# Fitting a nanobody to an archaeal (2Fe-2S)-binding protein

How can a binder grip a surface that mixes greasy side chains with exposed polar backbone? The target, an archaeal (2Fe-2S)-binding protein, poses this problem where a loop containing cysteine and glycine lies beside a methionine-rich helix. Covering nonpolar atoms is generally favorable, but polar groups that lose their water need new partners.

Target sequence: MAKVYIINDDKWVDVPDGENLGKLDGQSSILFACHEGVCGSCLSHIVEGKENLEEPSDYEKQMLEMMGASEDQRLLCITKIKGGEVKVKQ

Starting nanobody: EVQLVESGGGQVETGGSLRLSCQASGSLDSFKILAWFRQRPGKEREFVATIFVRMNYPTYGSSVKGRFTISRDNAKSTVYLQMNSLKPEDTAVYYCYAKAKYSNSWGQGTQVTVSS

Computed backbone of the complex, before any changes:
Amino acid sequence: MAKVYIINDDKWVDVPDGENLGKLDGQSSILFACHEGVCGSCLSHIVEGKENLEEPSDYEKQMLEMMGASEDQRLLCITKIKGGEVKVKQ
Amino acid sequence: EVQLVESGGGQVETGGSLRLSCQASGSLDSFKILAWFRQRPGKEREFVATIFVRMNYPTYGSSVKGRFTISRDNAKSTVYLQMNSLKPEDTAVYYCYAKAKYSNSWGQGTQVTVSS
């Protein structure tokens, strides 16, 4: 089980290894909506554990650039966690 | 903290149009994302439309695409939602939303009621 610390909520959420972080929807205060990377609602800072996430796809990279994302931000709805621990902040 | 104030809501017949406005207390160029969300009766809040500020690129929810248009006026620090061909299913509280690098802001919402 991977673990995601939601800084906004001061809590950990368990997520299966290799799972899409869209699974956090309804389990935290992180805003999800489209689940397709097109609305930007899930854009979040990766505070720790970036190495535990799969690298962004070409599609995610394009969307992050279009929305002017900072280098530490990912679109969680289309981001997979490999395992281990990650801390995120919205 | 940025304040967002919506206006322009009201009652309209099916097939009608409304334009919602959202005035921000600061420059729109300070945001990454400007958006409209809505919450229909008994439903979860849902995405309606977004502008990616850097590229001035709009995206839309599938239920409103082709009928709604998001836009902005930087001089007035205002985001708009033009809603055409309204349906009873569009009845909701509409919220303005802005995402900056380290903050998110919501408006208080404006009611839109579409009568059959």

Every structure and binding outcome here is computed, and none has been measured. Residues are numbered sequentially along each chain, without an antibody numbering scheme. Substitutions are always in the binder, and each variant is built on and compared with the incumbent, the best design so far.

## The target's helix and neighboring loops

The binder's Arg54, in CDR2, hydrogen-bonds to the backbone of target Glu65 and touches target Gly68, while its Tyr102, in CDR3, rests on target His45. How would you characterise the predicted binding outcome of Arg54Lys + Tyr102Trp?

Predicted binding improves, and this variant becomes the incumbent. Lys54 keeps the Gly68 contact without the hydrogen bond, and Trp102 reaches target Lys89 as well as His45. Binder Lys32 loses a hydrogen bond to target Gln73. The larger ring may outweigh these losses, but neither substitution can be credited separately.

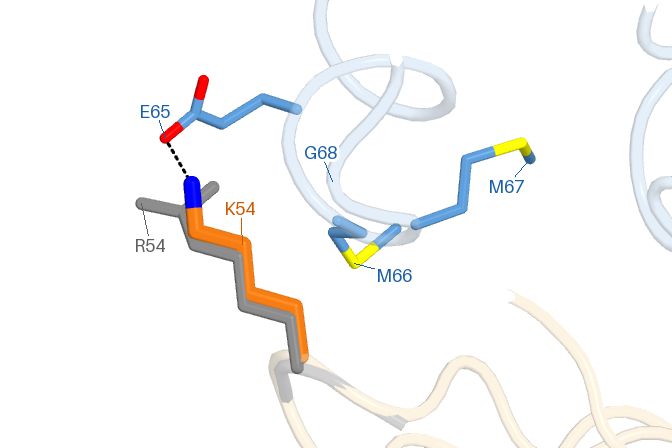
Arg54Lys beside target Glu65, Met66, Met67 and Gly68, with the old side chain gray, the new one orange and target residues blue. Dashes in these pictures mark polar contacts in a single prediction; the text counts only contacts that most of the models share.

Binder Phe52 lies against target Val38, Met63, Met66 and Met67. Binder Tyr57 and Tyr97 touch target Met66 and Leu31, respectively. How is Phe52Trp + Tyr57Leu + Tyr97Trp predicted to bind compared with the incumbent?

It is predicted to bind far more weakly and is dropped. No reliable placement on the target emerges, so there are no new contacts to inspect. The tryptophans may be too bulky, or leucine may cover the methionine less well than a ring.

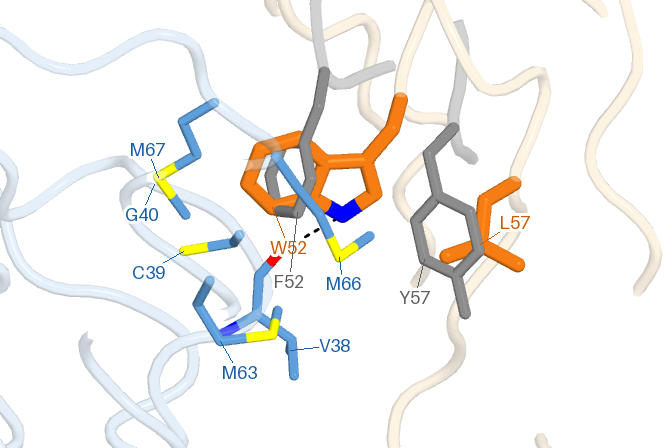
Phe52Trp and Tyr57Leu near target Val38, Met63, Met66 and Met67.

Binder Thr59 touches target Val38 and hydrogen-bonds to its backbone. Binder Lys99 does the same with target Leu43 and also meets target Ser41, while Trp102 covers target His45 and Lys89. What is the expected affinity change for Thr59Leu + Lys99Met + Trp102Gln?

None to speak of is expected, so the incumbent stays. The binder shifts, bringing Leu59 to target Met63 and Met99 to target Gly40, and leaving Gln102 without a lasting partner. New nonpolar contacts, including binder Phe37 against target Cys34 and Cys39, may offset the lost interactions.

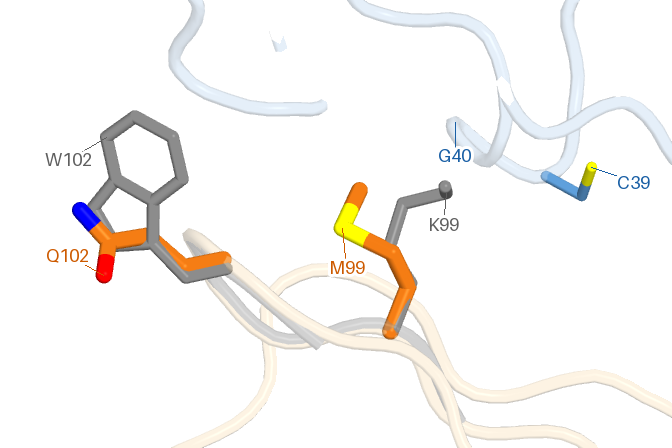
Lys99Met and Trp102Gln with target Cys39 and Gly40, the old binder laid onto the new pose.

In CDR1, binder Lys32 hydrogen-bonds to target Ser70 and the backbone of target Gly68. What binding outcome would you predict for Lys32Arg?

Modelled binding improves, and the substitution is carried forward. Arg32 keeps those bonds, bonds to target Gln73 and lies against target Leu43 and Gly68. Binder Lys54 also gains a backbone hydrogen bond with target Met66 and contact with target Met67. Arginine's broad, flat guanidinium group probably spans this loop's scattered acceptors better than lysine's amine.

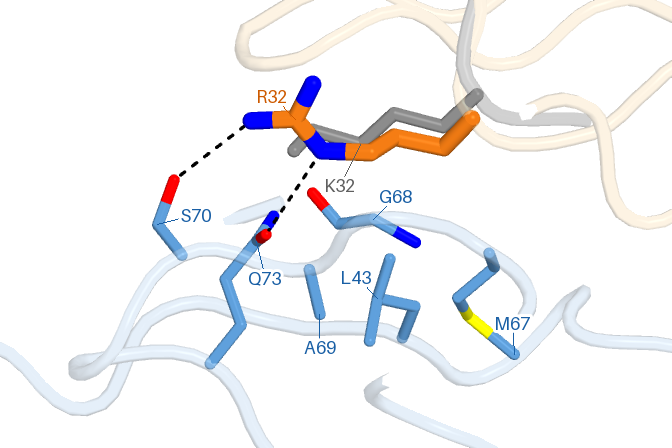
Lys32Arg among target Leu43, Gly68, Ser70 and Gln73.

## The cysteine loop and CDR3

Binder Ile33 touches target Gly40 and Met67. Binder Met55 meets target Met66 through packing and a backbone hydrogen bond, and binder Asn104 only grazes target Gln90. How should the modelled binding of Ile33Val + Met55Tyr + Asn104Gln compare with the incumbent's?

The variant is predicted to bind more tightly and becomes the incumbent. In a shifted pose, Val33 sits on target Cys39, and Tyr55 lies over target Glu65 and Met66, hydrogen-bonding to the glutamate. Gln104 touches target Leu31 and Ser41 and bonds to the serine's side chain and backbone. Binder Phe37 and Phe47 gain contacts on the cysteine loop, while Arg32 gives up its packing and its bond to target Ser70. A closer fit to the cysteine loop plausibly helps, though the credit belongs to the set.

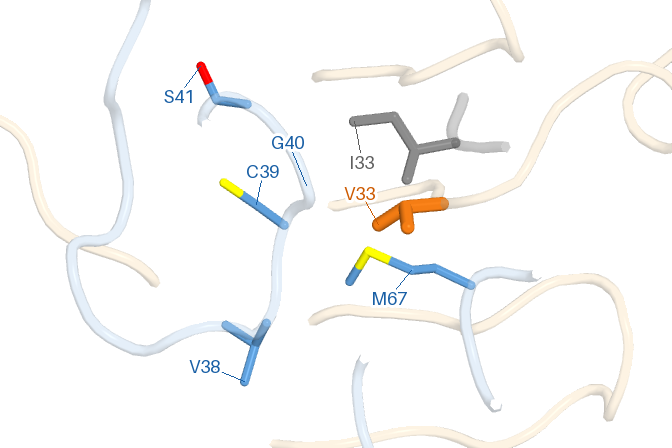
Ile33Val with target Val38, Cys39, Gly40, Ser41 and Met67.

Now binder Thr59 only brushes target Val38, Lys99 rests on target Gly40, and binder Lys101 has no persistent contact. What affinity change is expected for Thr59Leu + Lys99Arg + Lys101Tyr?

A decrease is expected, and the variant is set aside. Leu59 skims target Val38 and Met63, Arg99 bonds to the backbone of target Gly40 and Leu43, and Tyr101 touches target His45. These added contacts do not explain the decline.

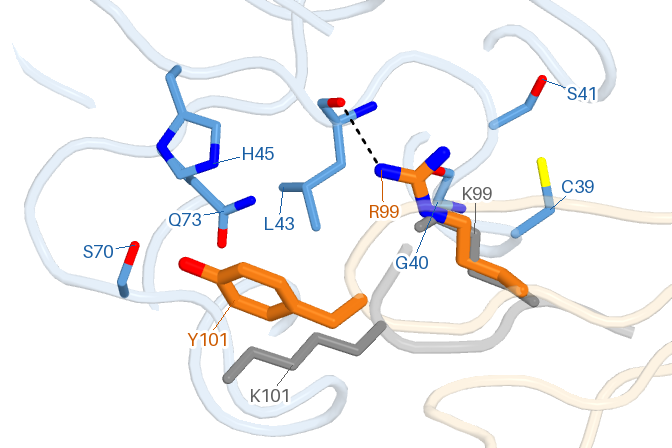
Lys99Arg and Lys101Tyr near target Gly40, Leu43 and His45.

With binder Tyr57 on target Met66 and Lys99 on target Gly40, how would you characterise the computed outcome of Tyr57Phe + Lys99Arg?

Predicted binding is impaired, so the incumbent stands. Phe57 still touches Met66, Arg99 moves to target Leu43, and binder Tyr55 stops packing against target Glu65. Either the missing hydroxyl or the bulkier cation could be responsible.

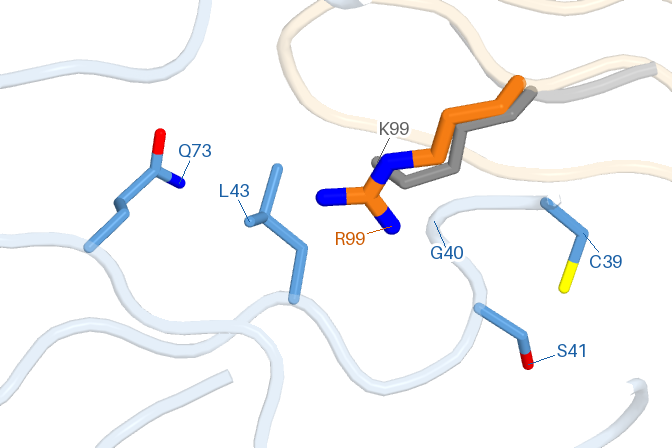
Lys99Arg beside target Cys39, Gly40, Ser41 and Leu43.

Lys99Arg + Lys101Tyr replaces the lysine on target Gly40 and its unengaged neighbor, leaving binder Thr59 intact. How is it predicted to bind relative to the incumbent?

It binds more weakly in the prediction and is not kept. Arg99 touches Gly40 and bonds to its backbone, while Tyr101 bonds to target Ser70. The contacts again offer no clear cause, but the decline evidently does not require Thr59Leu.

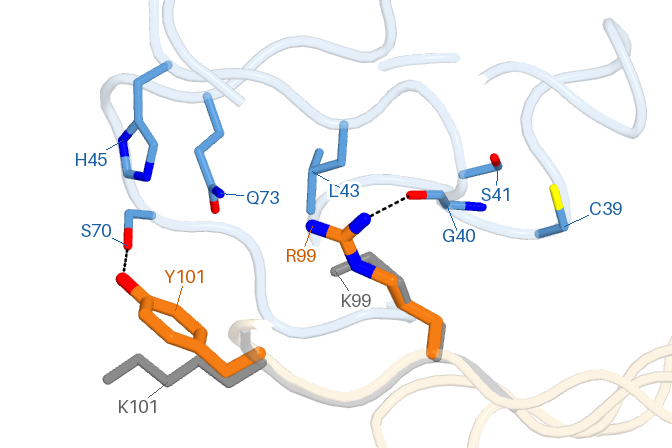
Lys99Arg and Lys101Tyr with target Gly40, His45 and Ser70.

## The middle of the interface

Binder Phe52 contacts target Val38 and the helix methionines. Binder Tyr97 now lies on target Cys39 and bonds to the backbone there and at target Ser41, while Gln104 engages target Leu31 and Ser41. What is the expected affinity change for Phe52Met + Tyr97Asn + Gln104Lys?

A large decrease is predicted, with no dependable bound arrangement, and the incumbent remains. Flexible methionine may replace a ring poorly, asparagine probably lacks tyrosine's reach, and lysine's side chain cannot accept hydrogen bonds as glutamine's can. Their separate costs are unknown.

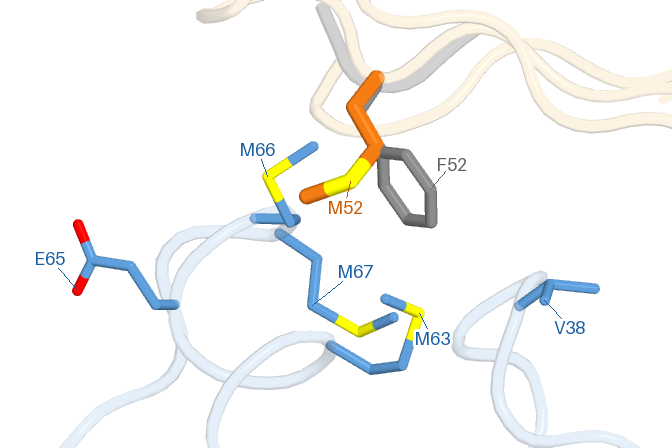
Phe52Met among target Val38, Met63, Met66 and Met67, the variant laid onto the earlier design's pose.

Binder Val33 touches target Cys39, Tyr55 holds target Glu65 and Met66, and Lys99 meets target Gly40. What binding outcome do you predict for Val33Thr + Tyr55Gly + Lys99Arg?

Computed binding is severely impaired, and the variant, which cannot be placed with confidence, is discarded. Glycine removes the ring covering the helix, and threonine brings a hydroxyl to a nonpolar contact. Either may add to any cost of the arginine.

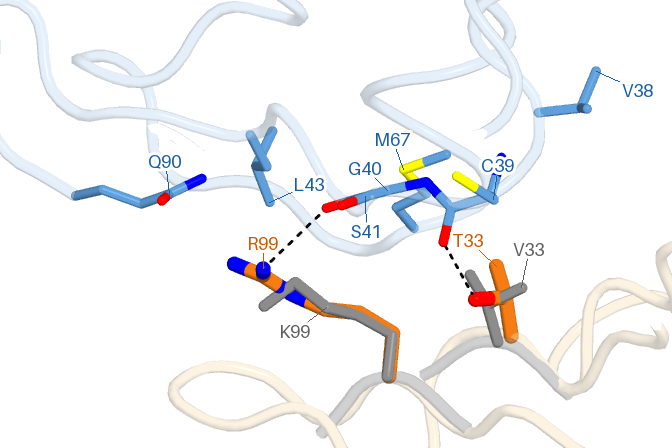
Lys99Arg and Val33Thr near target Cys39, Gly40 and Ser41.

Binder Val33 and Lys99 rest on adjacent target residues, Cys39 and Gly40. How is Val33Trp + Lys99Val expected to bind compared with the incumbent?

It is expected to bind much more weakly and is rejected. No convincing complex forms in the model. Tryptophan may overfill the space beside the loop, and a short valine at 99 may fail to reach it.

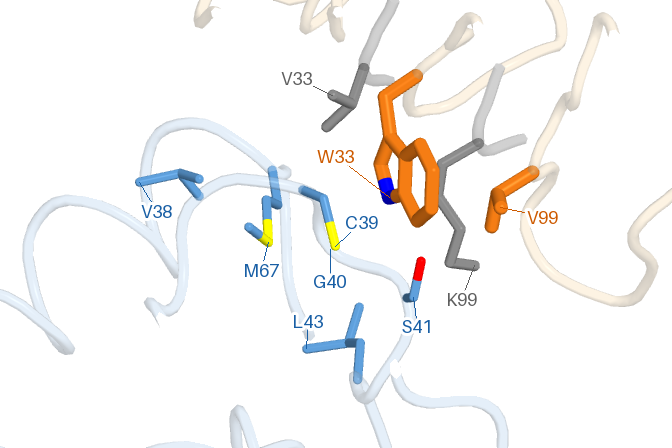
Val33Trp and Lys99Val with target Cys39, Gly40, Leu43 and Met67.

Binder Thr50 makes only glancing contact with target Val38, whereas Tyr97 bonds to the backbone of target Cys39 and Ser41. What affinity change would you expect from Thr50Ser + Tyr97Glu?

The prediction is a steep decrease with no trustworthy pose, so the incumbent holds. Charged glutamate offers neither tyrosine's ring nor its hydrogen-bond donor, and it is costly to bury. That is a plausible cause, although the serine may contribute.

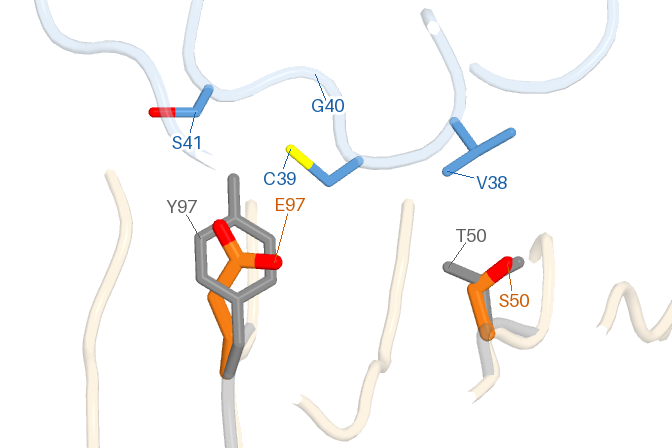
Tyr97Glu and Thr50Ser beside target Val38 through Ser41, the variant laid onto the earlier design's pose.

## The tips of CDR3 and CDR2

Binder Lys99 still sits against target Gly40. How would you characterise the predicted outcome of Lys99Arg alone?

Modelled binding is impaired, and lysine stays. Arg99 trades packing on Gly40 for a bond to its backbone, while binder Arg32 and Tyr97 gain contact with target Met67 and Ser41, respectively. The bond may not repay the cost of accommodating and desolvating guanidinium. This substitution could account for the earlier moderate declines that include it.

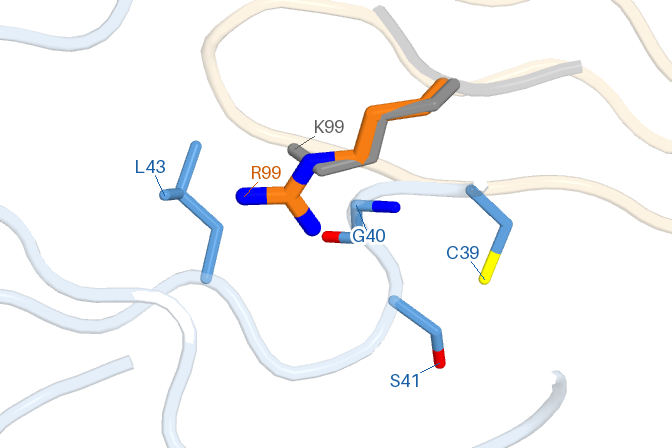
Lys99Arg against target Cys39, Gly40, Ser41 and Leu43.

Binder Lys101 has no regular partner on the target. How is Lys101Tyr alone predicted to bind compared with the incumbent?

It is predicted to bind far more weakly and is dropped. Tyr101 hydrogen-bonds to target Ser70 and, through its own backbone, to target His45, which leaves the loss unexplained. The penalty is milder in variants that also carry Lys99Arg, so the effects do not appear to be additive.

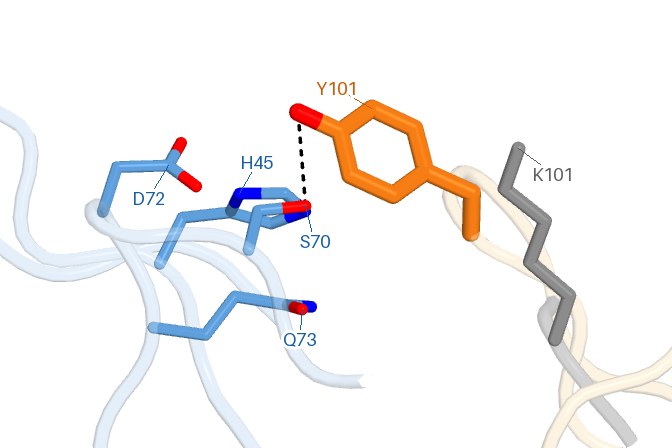
Lys101Tyr near target His45, Ser70, Asp72 and Gln73.

In the current pose, binder Trp102 no longer keeps contact with the target. What is the expected affinity change for the reversion Trp102Tyr?

Essentially none is expected, and the incumbent retains tryptophan. Tyr102 is equally unengaged, which probably explains the indifference. This does not settle whether tryptophan helps in the earlier pose, where it touches the target.

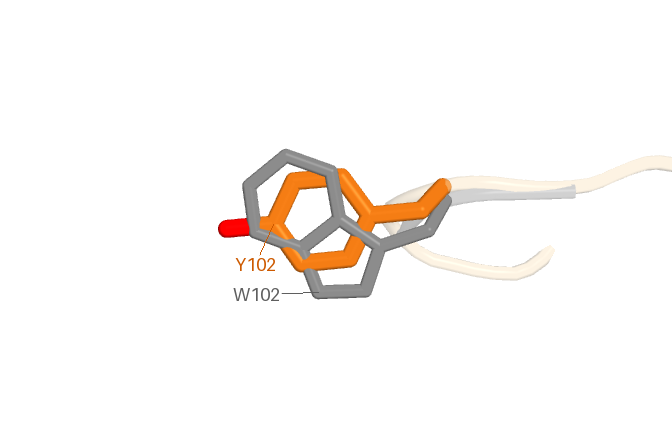
Trp102Tyr, with no target residue close enough to be drawn.

Binder Tyr55 bonds to target Glu65 and, together with Tyr57, covers target Met66. What binding outcome would you predict for Tyr55Leu + Tyr57Pro?

Predicted binding is greatly impaired, no credible pose appears, and the variant is not kept. Removing the rings probably uncovers the helix, and proline may also distort the CDR2 backbone.

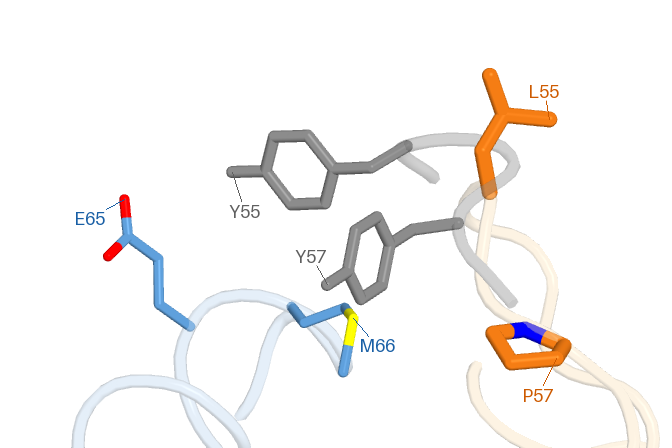
Tyr55Leu and Tyr57Pro beside target Glu65 and Met66.

## The whole interface

The best design carries Lys32Arg + Ile33Val + Arg54Lys + Met55Tyr + Tyr102Trp + Asn104Gln. It is predicted to bind far better than the starting nanobody, and its interface is modelled with confidence.

Final sequence: EVQLVESGGGQVETGGSLRLSCQASGSLDSFRVLAWFRQRPGKEREFVATIFVKYNYPTYGSSVKGRFTISRDNAKSTVYLQMNSLKPEDTAVYYCYAKAKWSQSWGQGTQVTVSS

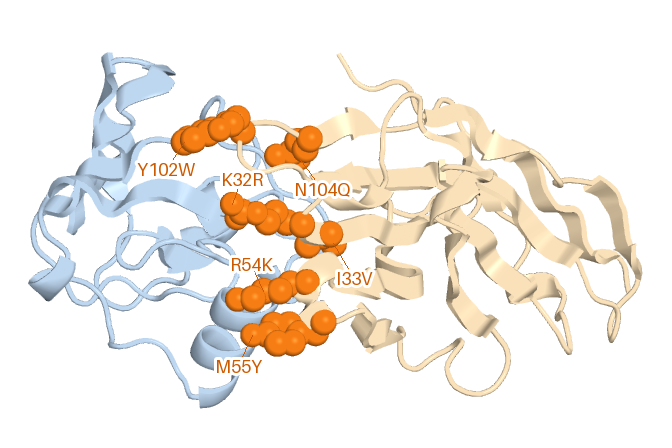
The final complex, with the target pale blue, the binder pale orange and side chains that differ from the start shown as orange spheres.

At the target's helix, the predictions favor aromatic cover. Binder Phe52 spans target Val38 and the methionines, and binder Tyr55 and Tyr57 lie on target Met66. Target Glu65 takes a hydrogen bond from Tyr55 and a salt bridge from binder Lys54, while binder Arg32 holds the backbone of target Gly68 just beyond.

At the cysteine loop, they favor compact nonpolar packing with well-placed polar groups. The binder's Val33 and its framework Phe37, Phe47 and Trp106 supply the packing, and its Tyr97 and Gln104 supply hydrogen bonds around target Cys39 and Ser41.

They also favor keeping binder Lys99 and Lys101, since arginine at 99 and tyrosine at 101 each lower predicted affinity despite adding hydrogen bonds. Binder position 102 accepts either tyrosine or tryptophan. Bulk at binder position 33, replacement of Phe52 or Tyr97, and loss of the rings at 55 and 57 all look unfavorable, although that evidence comes only from combined substitutions.